Reshaping an Antibody Fv Against the Cysteine Protease Prp

The target was Prp, a ribosomal processing cysteine protease from Lactobacillaceae. Its binding site posed a mixed problem in chemistry. One part was a strand surface studded with lysines, with greasy side chains between them. Another was a helix carrying acids, and between the two ran a loop with a tyrosine, a proline and one more lysine. A binder therefore had to offer negative charge in one place, positive charge in another, and nonpolar surface in between.

Target sequence: MIKAIFFQDQNSNFSSFSITGHAESGPYGQDIVCAAVSGLSITIINGLKDIANDNPQVIIDEDNGGLMKVDKLSSQHDTQILLETFYNGIADMAESYPKNLTLKLKTQ
Starting antibody, heavy and light variable domains: VH: EVKLEESGGGLVQAGGSMKLSCVASGFTGPIRVMNWVRQSPEKGLEWVAEIVSDPFDTATHYAESVKGRFSISRDDSRSTVYLQMNNLRAEDTGIYYCTRPNVRVSHYTDYWGQGTSVTVSS VL: DIVLTQSPASLAVSPGQRATISCRPSESIDDGDFVDINWFQQKPGQPPKLLIYAVDDLYSGVPARFTGSGSGTDFSLNIHPMEEDDIAMYFCQQDSESSQTFGGGTKLEIK

The predicted pose of the binder on its target:
């Protein structure tokens, strides 16, 4: 099971996100969802750095099914557009693959 | 407008059978997860069954109290989920709701139908 | 399965005052950021409506006078200030990957 959690501040700006279970091998459906989540996540992180000129704190650990944690996301417009796009993409995958991916959104 | 509508309830004798329907409308995209939850004065709210579908397969899950007697199924062409209830008992009496999570907030039970009443007489 | 014990079974509160409803799971619920304790309101003849999700997150359109809190084996719903429109049954729910269970409910009335 891939678990994705996104955190918003009280102004509805994304401040961090965390994804686990994306490095786990499994049945046909699992491998496809893992590959999609990993590719989208890397694309967004690179976009935050290279296009939005943001400096997020990134932790990636491939052990124990995988961990990707991204903190210190800025409230700037370009960063938030990328994160809204990312969140919508993860939400669409969670809707299509409810046995492989769960999504949570928390306000802090 | 997002809407869930249950039907098929009524009066049935113990040992009898009944089939409930839940029609889903107003949702964007396919509905992958549906639950049945029942309510009685004696037991309150009780989860009954779940159907979970993806492009590859479908899984079903049941509360221990109904396992082997109830069967959940789906007809995608009618946007309908069914609950087949066999060998009914007095303790199955209650209001039956179909429910669905809001995918934007994960597995929370956000959408509820109005419910259909089931009475099992002895 | 996790049993949720709600208390009190019935509560009468004057308008403007504070109502507190307790939900105690039979075993500790600690899954880091994935603790799923939810609160529902139900008025007569209506299905339950979601108020609070993930312990303390306010569902869209719900007034800020509803607050959730807790951890482990002790969770609560707080309503302050109490309004006449808040007369209803209240249920807690735990939602894990393998099971859903509900509390027995709390009837909230005007004192």
């Amino acid at each position: 099971m891939i678990k994705a959690i996104f955190f918003q501040d009280q102004n509805s700006n994304f401040s961090s996100f965390s994804i686990t279970g994306h490095a786990e091998s499994g049945p046909y459906g699992q491998d496809i969802v893992c590959a999609a989540v990993s590719g989208l996540s890397i694309t967004i992180i690179n976009g935050l750095k290279d296009i939005a000129n943001d400096n997020p704190q990134v932790i990636i650990d491939e052990d124990n099914g995988g961990l990707m944690k991204v903190d210190k996301l800025s409230s700037q417009h370009d960063t938030q557009i990328l994160l809204e796009t990312f969140y919508n993409g993860i939400a669409d995958m969670a809707e299509s693959y409810p046995k492989n991916l769960t999504l949570k959104l928390k306000t802090q | 407008e997002v809407k869930l509508e249950e039907s098929g309830g009524g009066l049935v004798q113990a040992g009898g059978s009944m089939k409930l329907s839940c029609v889903a409308s107003g949702f964007t995209g396919p509905i992958r997860v549906m639950n049945w939850v029942r309510q009685s004065p004696e037991k309150g709210l009780e989860w009954v069954a779940e159907i979970v579908s993806d492009p590859f397969d479908t899984a079903t899950h049941y509360a221990e109290s109904v396992k082997g007697r109830f069967s959940i199924s789906r007809d995608d062409s009618r946007s309908t989920v069914y609950l087949q209830m066999n060998n009914l008992r007095a303790e199955d009496t209650g209001i039956y709701y179909c429910t669905r999570p809001n995918v934007r907030v994960s597995h929370y039970t956000d959408y509820w139908g109005q419910g259909t009443s089931v009475t099992v007489s002895s | 399965d996790i049993v949720l014990t709600q208390s009190p079974a019935s509560l009468a509160v004057s308008p403007g005052q504070r109502a507190t409803i307790s939900c105690r799971p039979s075993e500790s619920i600690d899954d880091g950021d994935f603790v799923d304790i939810n609160w529902f309101q139900q008025k007569p003849g209506q299905p339950p409506k979601l108020l609070i999700y993930a312990v303390d997150d306010l569902y869209s359109g719900v007034p800020a006078r509803f607050t959730g809190s807790g951890s482990g084996t002790d969770f609560s719903l707080n309503i302050h200030p109490m309004e006449e429109d808040d007369i209803a049954m209240y249920f807690c729910q735990q939602d894990s990957e393998s099971s859903q269970t509900f509390g027995g409910g709390t009837k909230l009335e005007i004192k």

Residues are numbered sequentially along each chain, not by an antibody numbering scheme. The structures and the changes in binding described here were all computed by prediction models; they are reasonable guesses, not measurements.

In the starting model, the heavy chain covered the helix and loop. Its R100 and R104 paired with the target's E95 and D92, its D54 and D57 with K99, and its V33, V52 and F56 packed around Y97 and P98. The light chain covered the strands: D31 and E97 paired with the target's K3, D36 with K104 and D56 with K106, while F34 lay against I5. This was the first baseline.

1. S to N at heavy position 53, in the second heavy-chain loop (CDR-H2): predicted to weaken binding to the target. The serine had only grazed the target's P98, and the model gave no trustworthy placement for the asparagine. The contacts therefore explain little, though a larger polar side chain may have fitted poorly beside a proline. The baseline stayed as it was.

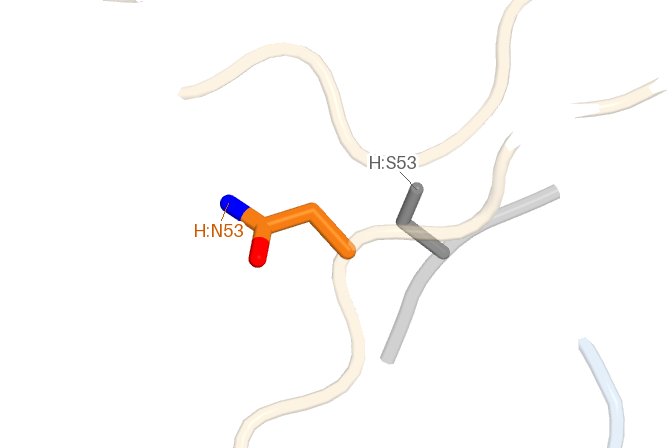
Heavy S53N, with the old side chain in gray and the new one in orange; target residues would be blue, but none lies close enough to be drawn. The close-ups each come from a single predicted structure, whose polar contacts are dashed; the description keeps to bonds found in a majority of the models.

2. When D to Y at light position 36 was modeled, the complex with the target was predicted to be essentially unaffected. This CDR-L1 aspartate had formed a salt bridge with the target's K104. The tyrosine gave that up and made only a slight contact with T102. Perhaps the aromatic ring made up for the lost charge, or the salt bridge had counted for little. The swap was not carried forward.

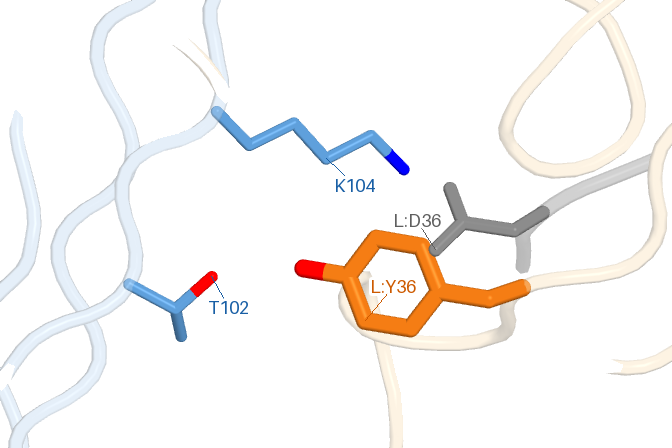
Light D36Y beside the target's T102 and K104.

3. Under S to R at heavy position 53, predicted binding to the target was worse. The starting serine was again the one that lightly met P98, and again the replacement had no reliable modeled position. Arginine is long and charged, asparagine shorter and neutral, yet both were predicted to do harm. Size is thus a likelier common cause than charge, though the contacts cannot confirm it. The baseline was kept.

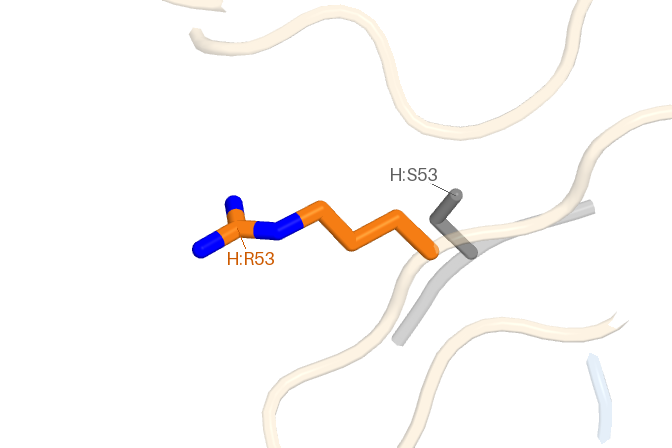
Heavy S53R, with no target residue close enough to be drawn.

4. With V to D at heavy position 52 in the sequence, affinity was expected to be lower. The CDR-H2 valine had packed against the target's P98 and K99; the aspartate had no dependable placement. An acid near K99 might sound attractive, but D54 and D57 already paired with that lysine. The likelier problem was the loss of nonpolar surface against the proline. The baseline did not change.

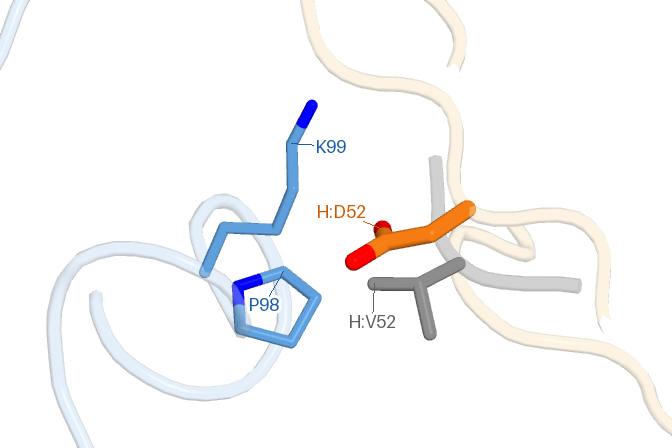
Heavy V52D beside the target's P98 and K99.

5. D to Y at light position 33, in CDR-L1: predicted to strengthen binding to the target. The aspartate had sat against the target's I5 and F7, two nonpolar residues that give an acid no partner. The tyrosine was modeled packing on T20 instead. Elsewhere, heavy R100 lost its salt bridge with E95, and light F34 lost its contact with K3. The contact tally alone does not explain the gain, but an uncharged aromatic ring plausibly suits this greasy patch better than a carboxylate. This variant became the baseline.

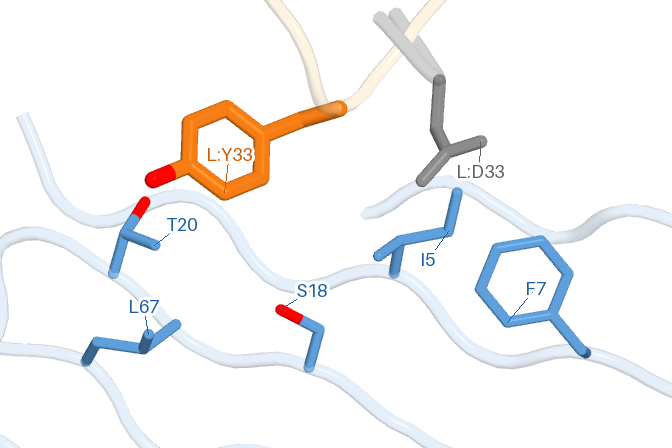
Light D33Y among the target's I5, F7, S18, T20 and L67.

6. When V to W at heavy position 52, F to D at light position 34 and E to S at light position 97 were modeled together, the complex was predicted to be destabilized. The valine had packed on the target's P98 and K99, the phenylalanine on I5 and K104, and the glutamate had paired with K3. None of the three replacements had a confident position. Losing both an aromatic ring and a salt bridge on the strand side may have hurt, but the trio cannot show which swap was to blame. The baseline stood.

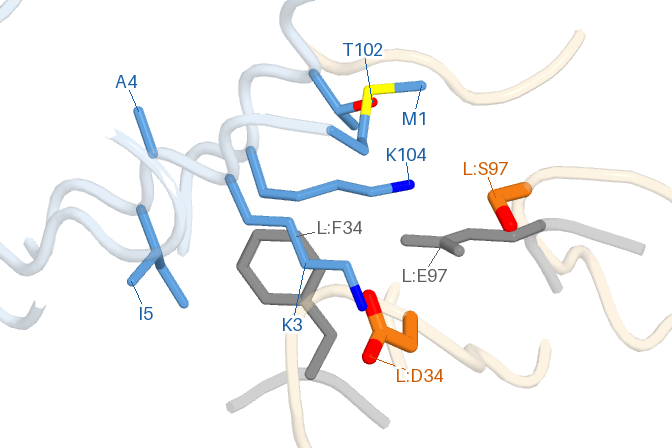
Light F34D and E97S, laid onto the earlier design's pose, near the target's M1, K3, A4, I5, T102 and K104.

7. Under E to Y at light position 97 alone, predicted binding to the target was about the same. The CDR-L3 glutamate's salt bridge with the target's K3 disappeared, and the tyrosine packed on M1 instead. A nonpolar contact may have offset the lost charge pairing. This position thus seemed to tolerate a large aromatic side chain in place of an acid. The baseline was unchanged.

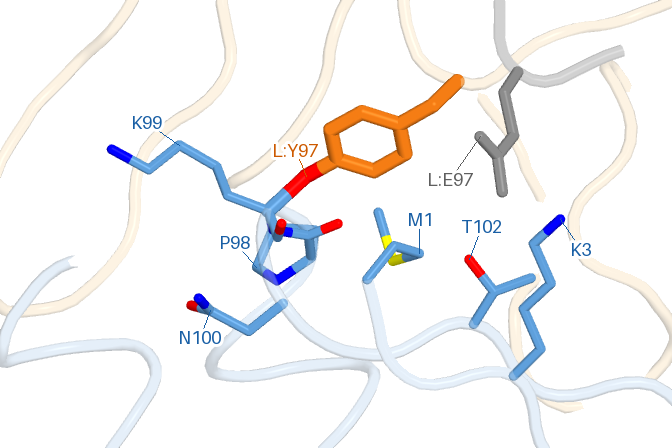
Light E97Y near the target's M1, K3, P98, K99, N100 and T102.

8. With G to R at heavy position 29 in the sequence, affinity was expected to be higher. The CDR-H1 glycine had made no lasting contact with the target. The arginine formed salt bridges with the target's D92 and E95 and also packed on E95, while heavy R104 gained packing on E95. Positive charge facing two acids is a natural explanation. This variant became the baseline.

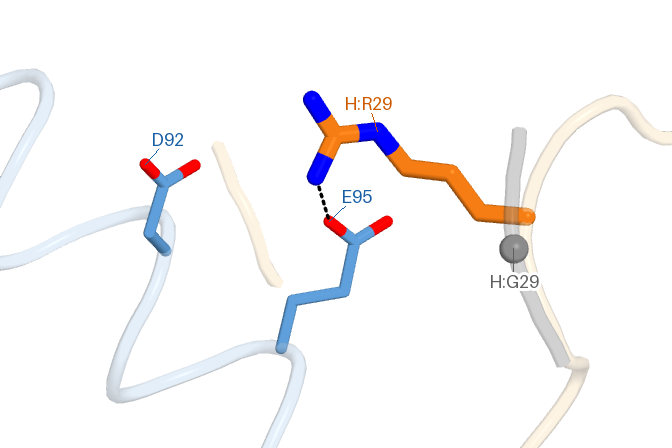
Heavy G29R beside the target's D92 and E95.

9. V to I at light position 35, in CDR-L1: predicted to strengthen binding to the target. The valine had only skimmed the target's K104, and the isoleucine kept no steady contact at all. The one gain was next door, where F34 now packed on K106. The slightly bulkier side chain may have helped indirectly by adjusting its neighbor, but the contacts only hint at this. The baseline moved to this variant.

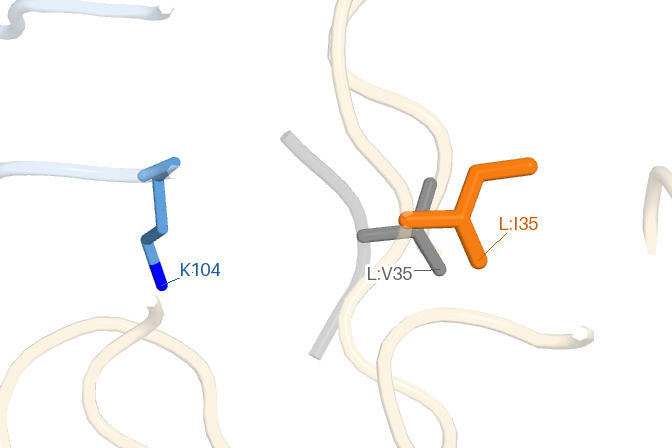
Light V35I beside the target's K104.

10. When V to T at heavy position 103, Y to F at heavy position 108 and G to E at light position 32 were modeled together, the complex was predicted to be stabilized. Position 103 moved its packing from the target's E95 to P98; the other two had no steady target contact before or after. Around them, heavy V105 exchanged L105 for K104, heavy S106 gained a hydrogen bond to K104, and light D31 paired with K3. Heavy V52 lost P98, and the backbone hydrogen bond from heavy R104 to Y87 went too. The new polar contacts with lysines may have outweighed the losses, but no single swap can claim the credit. All three entered the baseline.

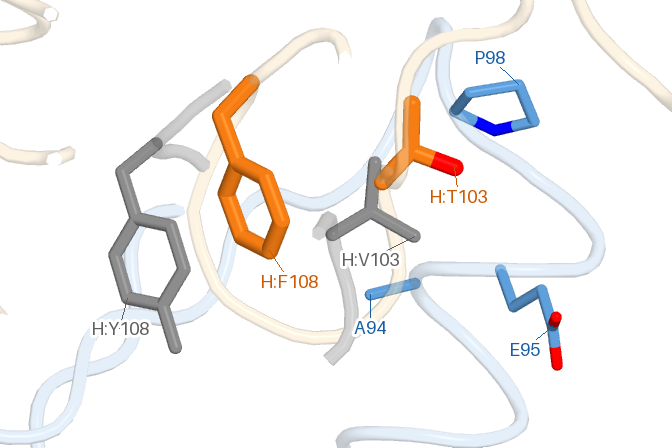
Heavy V103T and Y108F near the target's A94, E95 and P98.

11. Under H to Q at heavy position 107, predicted binding to the target was worse. The CDR-H3 histidine had lightly touched the target's P98 and K104, and the glutamine kept only a faint contact with K104. More tellingly, neighboring V105 lost its packing on K104 and S106 its hydrogen bond there. The swap may have disturbed how this loop sat over the lysine. The baseline held.

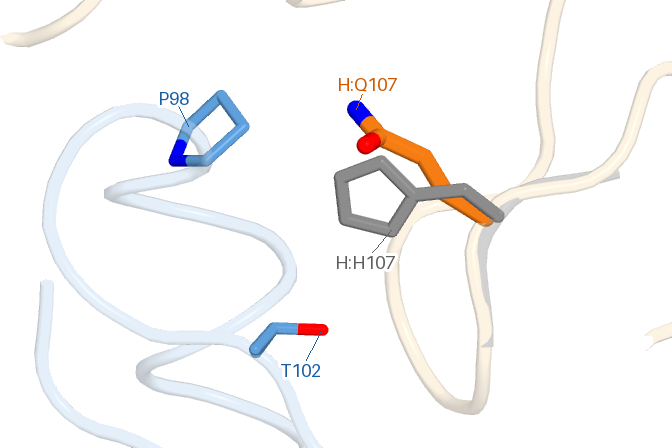
Heavy H107Q near the target's P98 and T102.

12. With T to K at heavy position 28, P to V at heavy position 101 and Q to K at light position 100 in the sequence, affinity was expected to be higher. None of these positions had a steady target contact before or after, and no contact elsewhere was seen to change. The contacts therefore leave the gain unexplained, and the three effects cannot be separated. All three swaps joined the baseline.

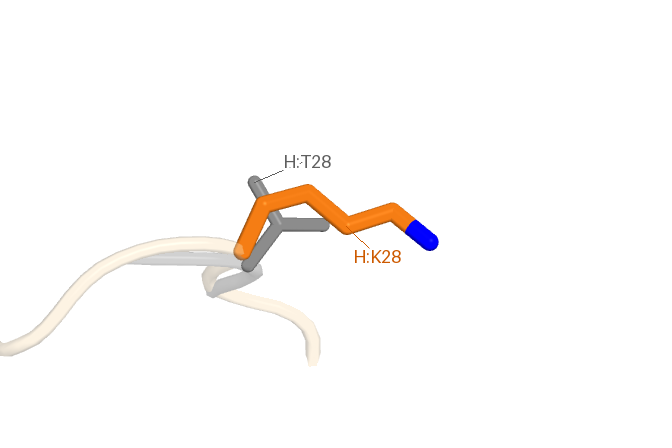
Heavy T28K, with no target residue close enough to be drawn.

13. R to M at heavy position 104, in CDR-H3: predicted to weaken binding to the target. The arginine had packed on the target's A91 and E95 while forming salt bridges with D92 and E95. The methionine kept the packing but, being uncharged, lost both salt bridges. That suggests the positive charge mattered here, not just the bulk. The baseline remained.

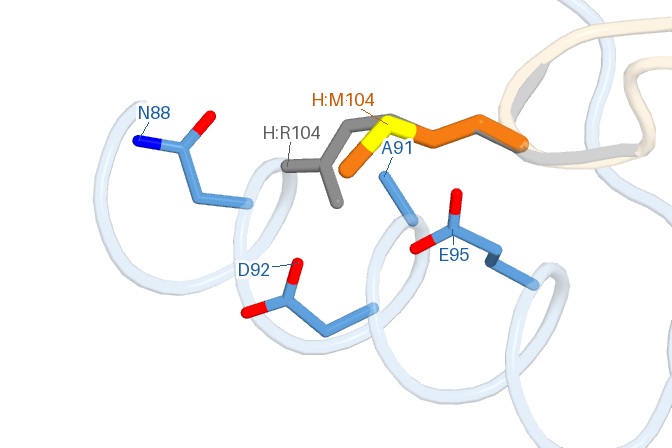
Heavy R104M near the target's N88, A91, D92 and E95.

14. When D to N at light position 57 was modeled, the complex was predicted to be about as stable as before. The CDR-L2 aspartate had paired with the target's K106, whereas the asparagine only brushed L105. Light A54 also lost its backbone hydrogen bond to K106, while light Y33 gained packing on that lysine. That new packing may have balanced the losses. The swap was not adopted.

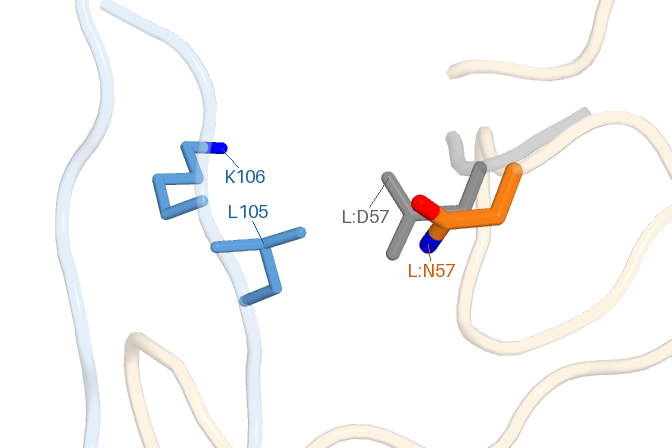
Light D57N beside the target's L105 and K106.

The best design overall was therefore the baseline set by variant 12, predicted to bind far better than the starting antibody.

Final sequence: VH: EVKLEESGGGLVQAGGSMKLSCVASGFKRPIRVMNWVRQSPEKGLEWVAEIVSDPFDTATHYAESVKGRFSISRDDSRSTVYLQMNNLRAEDTGIYYCTRVNTRVSHFTDYWGQGTSVTVSS VL: DIVLTQSPASLAVSPGQRATISCRPSESIDDEYFIDINWFQQKPGQPPKLLIYAVDDLYSGVPARFTGSGSGTDFSLNIHPMEEDDIAMYFCQQDSESSKTFGGGTKLEIK

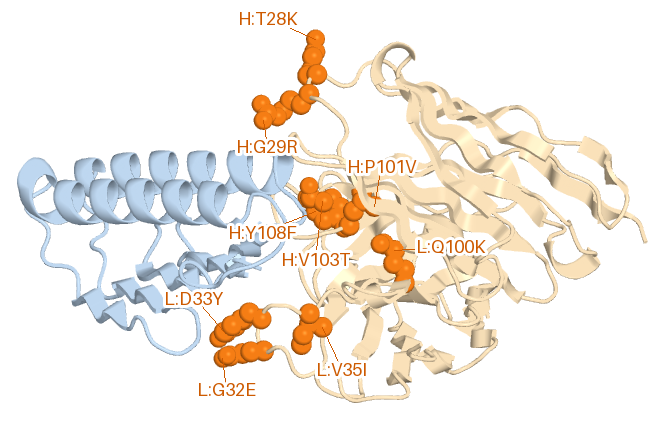
The whole final complex, with the target in pale blue, the binder in pale orange, and the side chains that differ from the start as orange spheres.

What does this target want from a binder? On the acidic helix, the predictions favor positive charge: arginines at heavy positions 29 and 104 both reached D92 and E95, and replacing the second with a neutral side chain was predicted to cost affinity. Around Y97 and P98 they favor compact, mostly nonpolar surface, supplied by heavy V33, V52, P55 and F56. Aspartate at 52 looked harmful, as did either larger side chain at 53; tryptophan at 52 was tried only in a losing group, so its own effect is unknown. Heavy D54 and D57 held K99 in the final model, but neither was tested.

On the strands, the predictions favor an aromatic ring at light position 33, over I5 and F7. Light F34 also packed there, and the case against aspartate in its place is only suggestive, since that swap came in company. Acids suit the lysines, yet no single one looked indispensable: light positions 36 and 97 tolerated tyrosine, and 57 tolerated asparagine. Heavy H107 is best left alone, given what its neighbors lost at K104. The broad advice is to match charge on the helix first, keep the loop contacts compact, and treat gains without visible contacts as leads to be tested.